# Substitutions in a minibinder against the exodeoxyribonuclease 7 small subunit

The target, exodeoxyribonuclease 7 small subunit from Eubacteriales: MRILRRRTMDKKMTFEEANEKLEQTVKSMEDKSLTLQQSVDLYAEACELLAYCMKELDSYKGQIENINERIKQINSEEEQA

The starting binder, 78 residues long: LMKSQRKFLRAILRLVVIAKAAAEGEEPEGDEEIAEEMTIDEGIAILDKVLSMKSSPAYQNLAKVAKQALELLKILMQ

Here is the predicted structure of the unmutated complex.
Amino acid sequence: MRILRRRTMDKKMTFEEANEKLEQTVKSMEDKSLTLQQSVDLYAEACELLAYCMKELDSYKGQIENINERIKQINSEEEQA
Amino acid sequence: LMKSQRKFLRAILRLVVIAKAAAEGEEPEGDEEIAEEMTIDEGIAILDKVLSMKSSPAYQNLAKVAKQALELLKILMQ
Repeated sequence: MRILRRRTMDKKMTFEEANEKLEQTVKSMEDKSLTLQQSVDLYAEACELLAYCMKELDSYKGQIENINERIKQINSEEEQA
Repeated sequence: LMKSQRKFLRAILRLVVIAKAAAEGEEPEGDEEIAEEMTIDEGIAILDKVLSMKSSPAYQNLAKVAKQALELLKILMQ
């Protein structure tokens, strides 16, 4: 399996779009008429969507940590030079 | 982005209820009220129980990823 992370030509979902798809997947998993195979497929899809959303949030977390590091430097330095 | 994080948390907590029911051999009831009242720590505890059970790989994988997601959200939403 090859996964190519590019921000260019692929239809990359935003976090909000992936979140919406996850919500729809959860609703589908609550369907009482699912076959066993449909349930397994939905579990796999939910795992993929969760992983995608976590990756996007982890990137955001890293940005917040970098901002916090810069704020600490600003506190030890005068604001405007 | 905070609204999206809350929506994401809510979806994960519903998955916790589903995974618990599936691991215990019960039908998920889809009770949104239970998921809305669950804290992140409660969800993690439930997933730890699911992971300690000998259930199918599909349930184990879902519980593992959901737990990682809750731990990330706990850090972000302190």

The site lies along the target's helices, where nonpolar residues such as F15, L22, V26, L50, M54 and L57 are bordered by acidic E16, E23 and E30. The binder meets it mainly through helices 1 and 4. All structures and binding effects here are computed, not measured. Each design is compared with the template, meaning the best design so far.

## 1. R14N

In binder helix 1, R14 rests against target V26 and forms a salt bridge with target E30. What does asparagine do here?

The design scores below the template and has no reliable modelled pose. A short, neutral side chain probably loses both the charge pairing and the reach to V26.

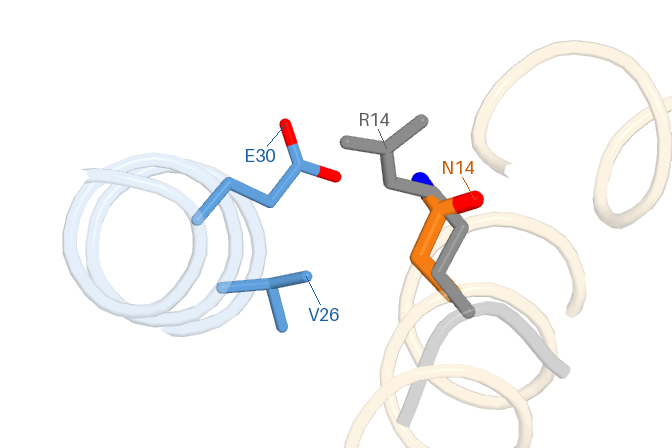
R14N beside target V26 and E30, with the old side chain gray, the new one orange and target residues blue. In every panel, a dashed line is a polar contact in that particular model; a bond that most other predictions lack is treated as absent in the text.

## 2. A11K

Binder A11, in helix 1, touches target L22. How does lysine compare?

It is expected to hurt, and the binder cannot be placed with confidence. Burying a charge beside nonpolar L22 is a plausible cost.

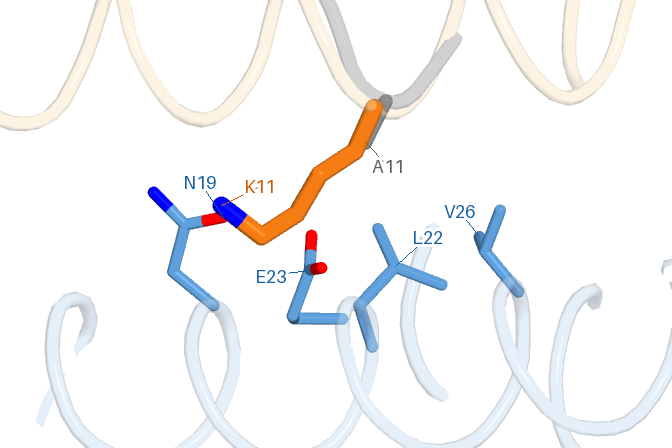
A11K with target N19, L22, E23 and V26.

## 3. I18S+N61T+L76F

Binder I18, in helix 1, contacts target M29 and E30. In helix 4, N61 grazes target C47, and L76 meets target L57 and K61. What happens when all three change?

The design underperforms badly in silico, leaving its contacts uncertain. Serine may give up nonpolar packing and phenylalanine may crowd its neighbours, but no substitution is tested alone.

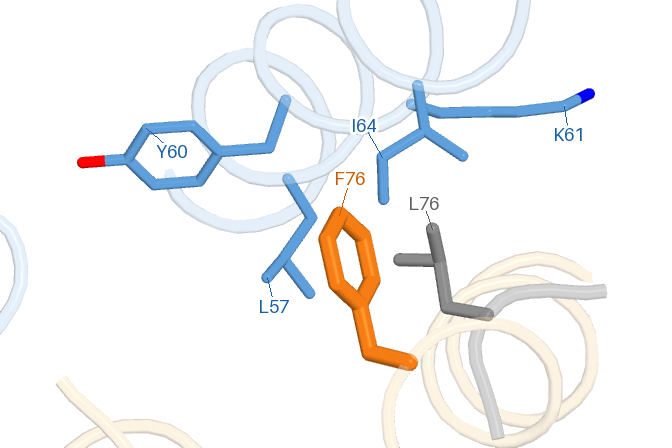
L76F with target L57, Y60, K61 and I64.

## 4. K7R+A11L+A58H

In binder helix 1, K7 touches target N19 and pairs with target E23, while A11 meets target L22. In helix 4, A58 lies against target Y43. How does this combination fare?

It scores above the template and replaces it. R7 keeps the lysine's contacts and adds target E20, L11 spans target L22, E23 and V26, and H58 reaches target V40 as well as Y43. Binder S4 also settles against target E16. The larger side chains probably cover the site more fully, though the credit cannot be divided among them.

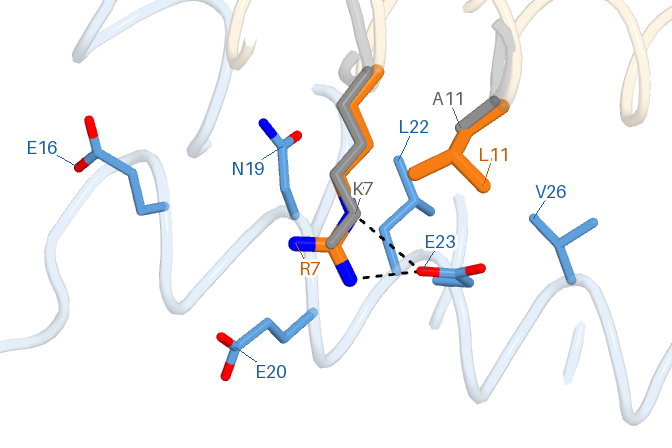
K7R+A11L with target E16, N19, E20, L22, E23 and V26.

## 5. A69E

Binder A69, in helix 4, sits against target M54. What is the effect of glutamate?

It is expected to hurt greatly, and no dependable pose emerges. This nonpolar spot likely offers a carboxylate too little room and too little water.

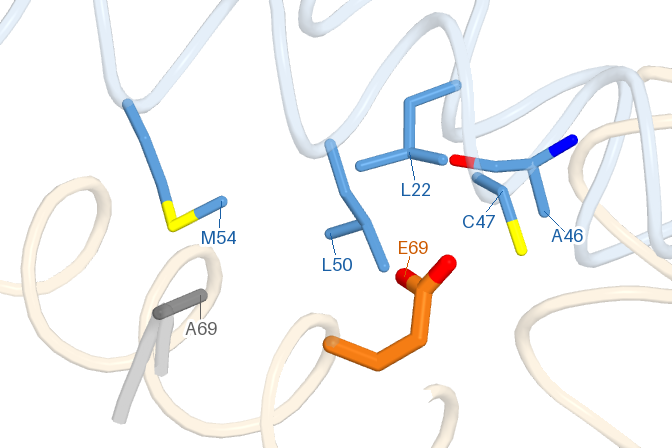
A69E laid onto the template's pose, with target L22, A46, C47, L50 and M54.

## 6. R7K+F8A+I18V

In binder helix 1, R7 contacts target N19, E20 and E23; F8 nestles among target F15, L22, L50, C53 and L57; and I18 meets target M29, E30 and Y43. Where does changing them leave the design?

It scores far below the template, with no trustworthy pose. Losing the F8 ring could leave a cavity, although the other substitutions may contribute.

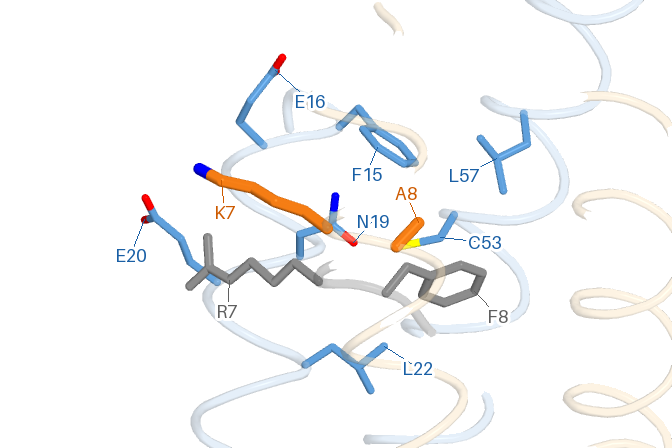
R7K+F8A with target F15, E16, N19, E20, L22, C53 and L57.

## 7. I12F

Binder I12, in helix 1, leans on target L50. What follows from exchanging it for another hydrophobic residue, phenylalanine?

In silico, the design underperforms by a wide margin. Its contacts are unresolved, but the ring may be too bulky for the space isoleucine fills.

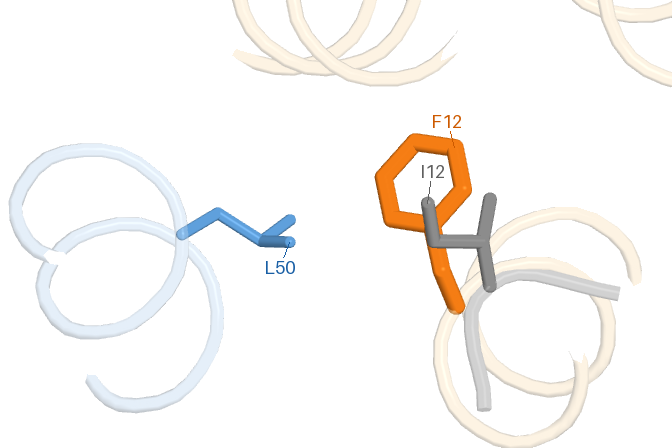
I12F beside target L50.

## 8. I12Y+E29L+L72M

Binder I12 touches target L50, loop residue E29 brushes target K32, and L72 in helix 4 meets target M54 and L57. What do these substitutions do together?

They are expected to hurt severely, and the binder's placement is uncertain. Given I12F, a ring at position 12 could be explanation enough, so little can be concluded about E29L or L72M.

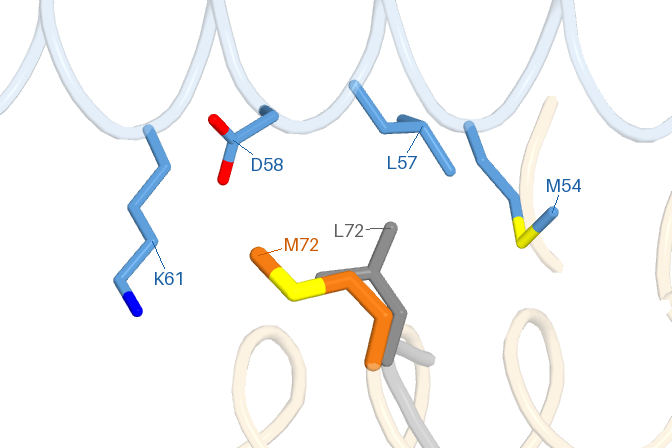
L72M laid onto the template's pose, with target M54, L57, D58 and K61.

## 9. G30E

Binder G30 lies in a loop, just within reach of target E30. Does glutamate change the prediction?

The design scores about level with the template, which stays. The new side chain only skims target E30 and K32, and probably remains too exposed to matter much.

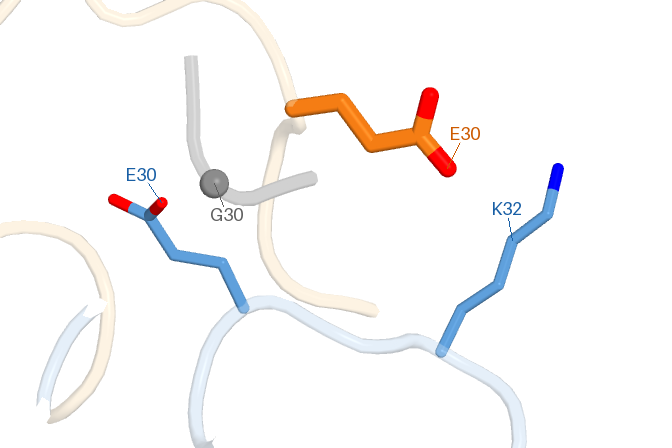
Binder G30E beside target E30 and K32.

## 10. L11Y

Binder L11 lies across target L22, E23 and V26. How does tyrosine fare in its place?

It scores far below the template and yields no convincing pose. Taken with A11K, this suggests that position 11 suits a moderate aliphatic side chain better than a charge or a large ring.

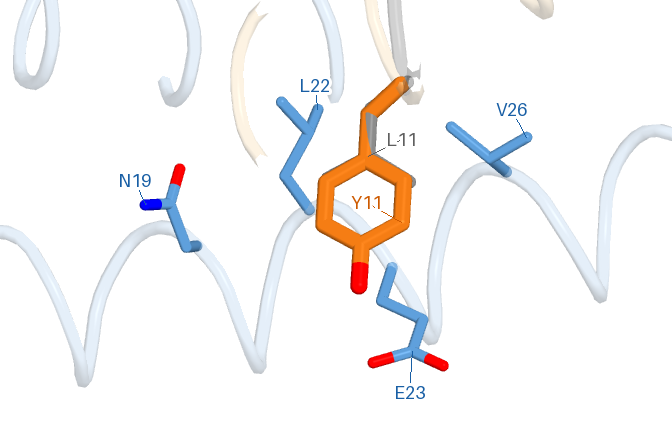
L11Y with target N19, L22, E23 and V26.

## 11. R7N+A69K+L72Y

Binder R7 touches target N19 and E20 and pairs with target E23. Binder A69 and L72 both meet target M54, and L72 also reaches target L57. What is their joint replacement expected to do?

It is expected to hurt a great deal, and the new contacts cannot be assigned. A lost salt bridge, a charge beside M54 and a crowded ring are all possible causes.

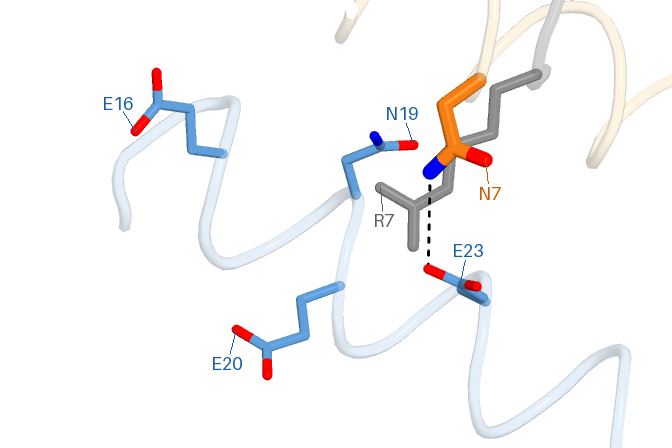
R7N with target E16, N19, E20 and E23.

## 12. L62K

In binder helix 4, L62 rests on target Y43 and C47. Can lysine take its place?

The design underperforms heavily in silico, without a settled pose. Lysine likely brings a charge into a patch that favors leucine's branched hydrocarbon.

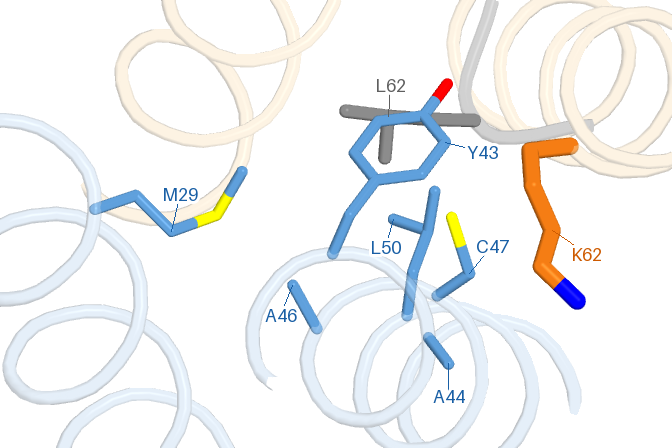
L62K with target M29, Y43, A44, A46, C47 and L50.

## 13. F8I

Binder F8 is surrounded by target F15, L22, L50, C53 and L57. How does isoleucine serve there?

It scores far below phenylalanine, and the modelled complex is unreliable. Hydrophobicity alone seems insufficient: isoleucine, like alanine, probably cannot fill the space the ring occupies.

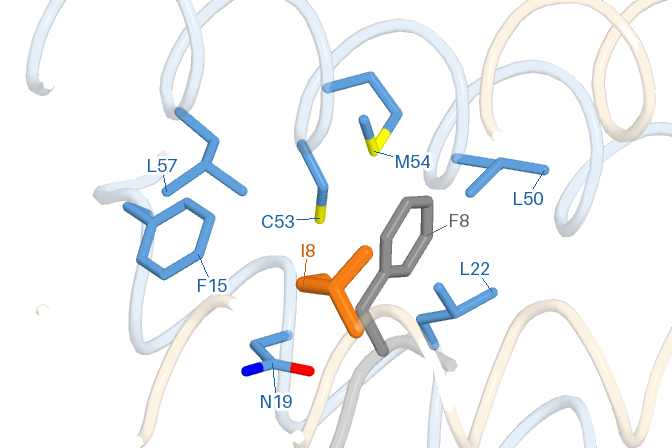
F8I with target F15, N19, L22, L50, C53, M54 and L57.

## 14. L11N+L15W+L76V

Binder L11 contacts target L22, E23 and V26; L15, a turn along helix 1, meets target V26, M29 and L50; and L76 touches target L57 and K61. What comes of replacing these leucines?

The design strongly underperforms in silico and has no clear pose. Polarity at 11, bulk at 15 or shorter reach at 76 could each disturb packing.

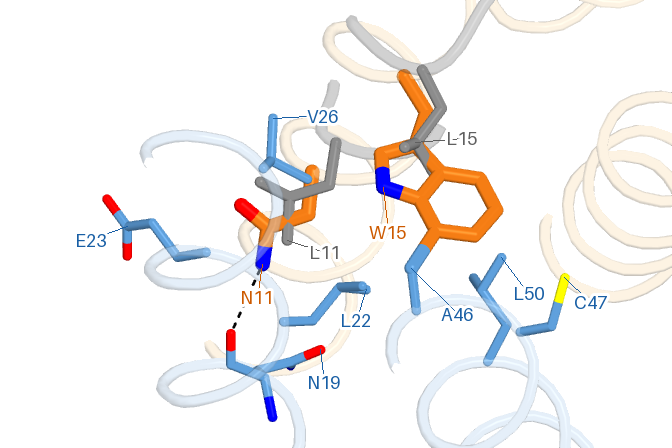
L11N+L15W with target N19, L22, E23, V26, A46, C47 and L50.

## 15. D31V

Binder D31, in helix 2, has no lasting contact with the target. Does valine make a difference?

It is expected to help, and this design becomes the template. V31 rests against target E30. Elsewhere, binder Q5, E27 and V65 gain contacts with target L57, K32 and C47 respectively, while L11 loses target V26. Removing a negative charge near target E30 may ease repulsion and permit closer packing.

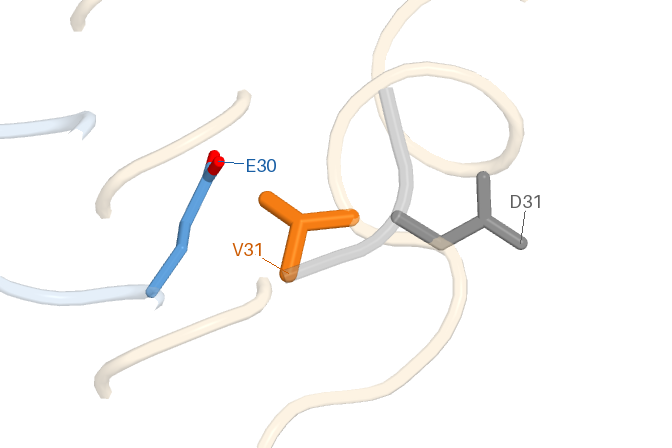
D31V beside target E30.

## 16. A66L

Binder A66, in helix 4, makes glancing contact with target L50. What does leucine's longer reach bring?

The design scores below the template. L66 does press against target L50, and binder F8 gains target N19, but H58 loses target Y43 and V65 loses target C47. The extra bulk may nudge helix 4 out of place.

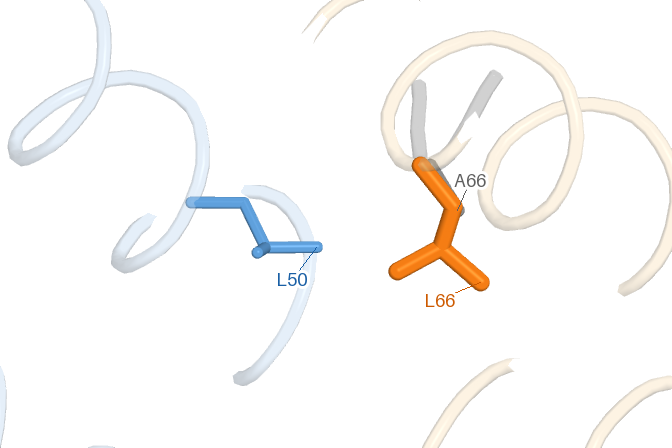
A66L beside target L50.

## 17. Y59V

Binder Y59, in helix 4, lies against target Y43. How does the smaller valine compare?

It outperforms the template in silico and is kept. V59 still touches target Y43, so the contacts do not explain the gain.

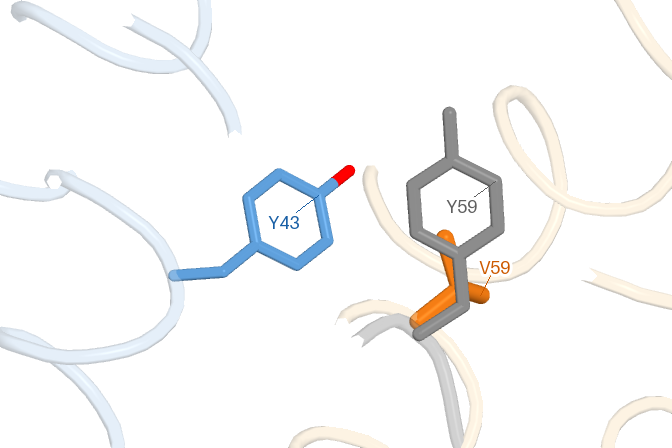
Y59V beside target Y43.

## What this target wants

The best design carries K7R+A11L+D31V+A58H+Y59V. It scores far above the start, and its interface is predicted with confidence.

Its sequence: LMKSQRRFLRLILRLVVIAKAAAEGEEPEGVEEIAEEMTIDEGIAILDKVLSMKSSPHVQNLAKVAKQALELLKILMQ

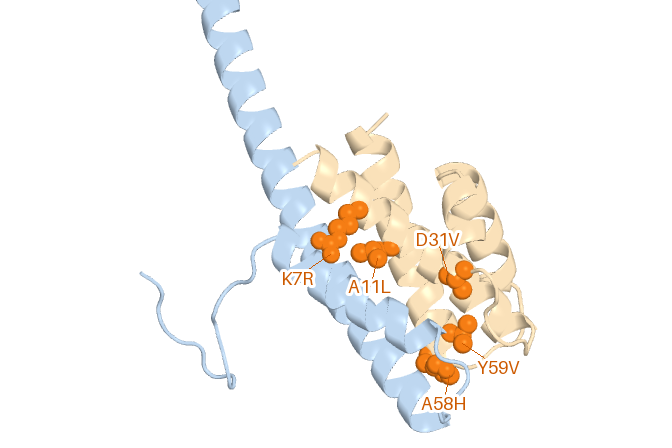
The final complex, with the target pale blue, the binder pale orange and side chains that differ from the start as orange spheres.

The predictions favor a closely fitted nonpolar core. On binder helix 1, that means phenylalanine at 8 and aliphatic residues at 11 and 12. On helix 4, it means leucine at 62 and small side chains at 66 and 69. Binder L15, I18, L72 and L76 complete this surface, although they are varied only in combinations.

Around the core, the predictions favor positive charge at binder positions 7 and 14, facing target E23 and E30, and valine over aspartate at 31. Near target Y43 they favor valine at 59, with histidine at 58 supported only as part of a group.

They disfavor charges at binder positions 11, 62 and 69, aromatic rings at 11 and 12, a smaller residue at 8, and added bulk at 66, where a new contact comes at the expense of existing ones.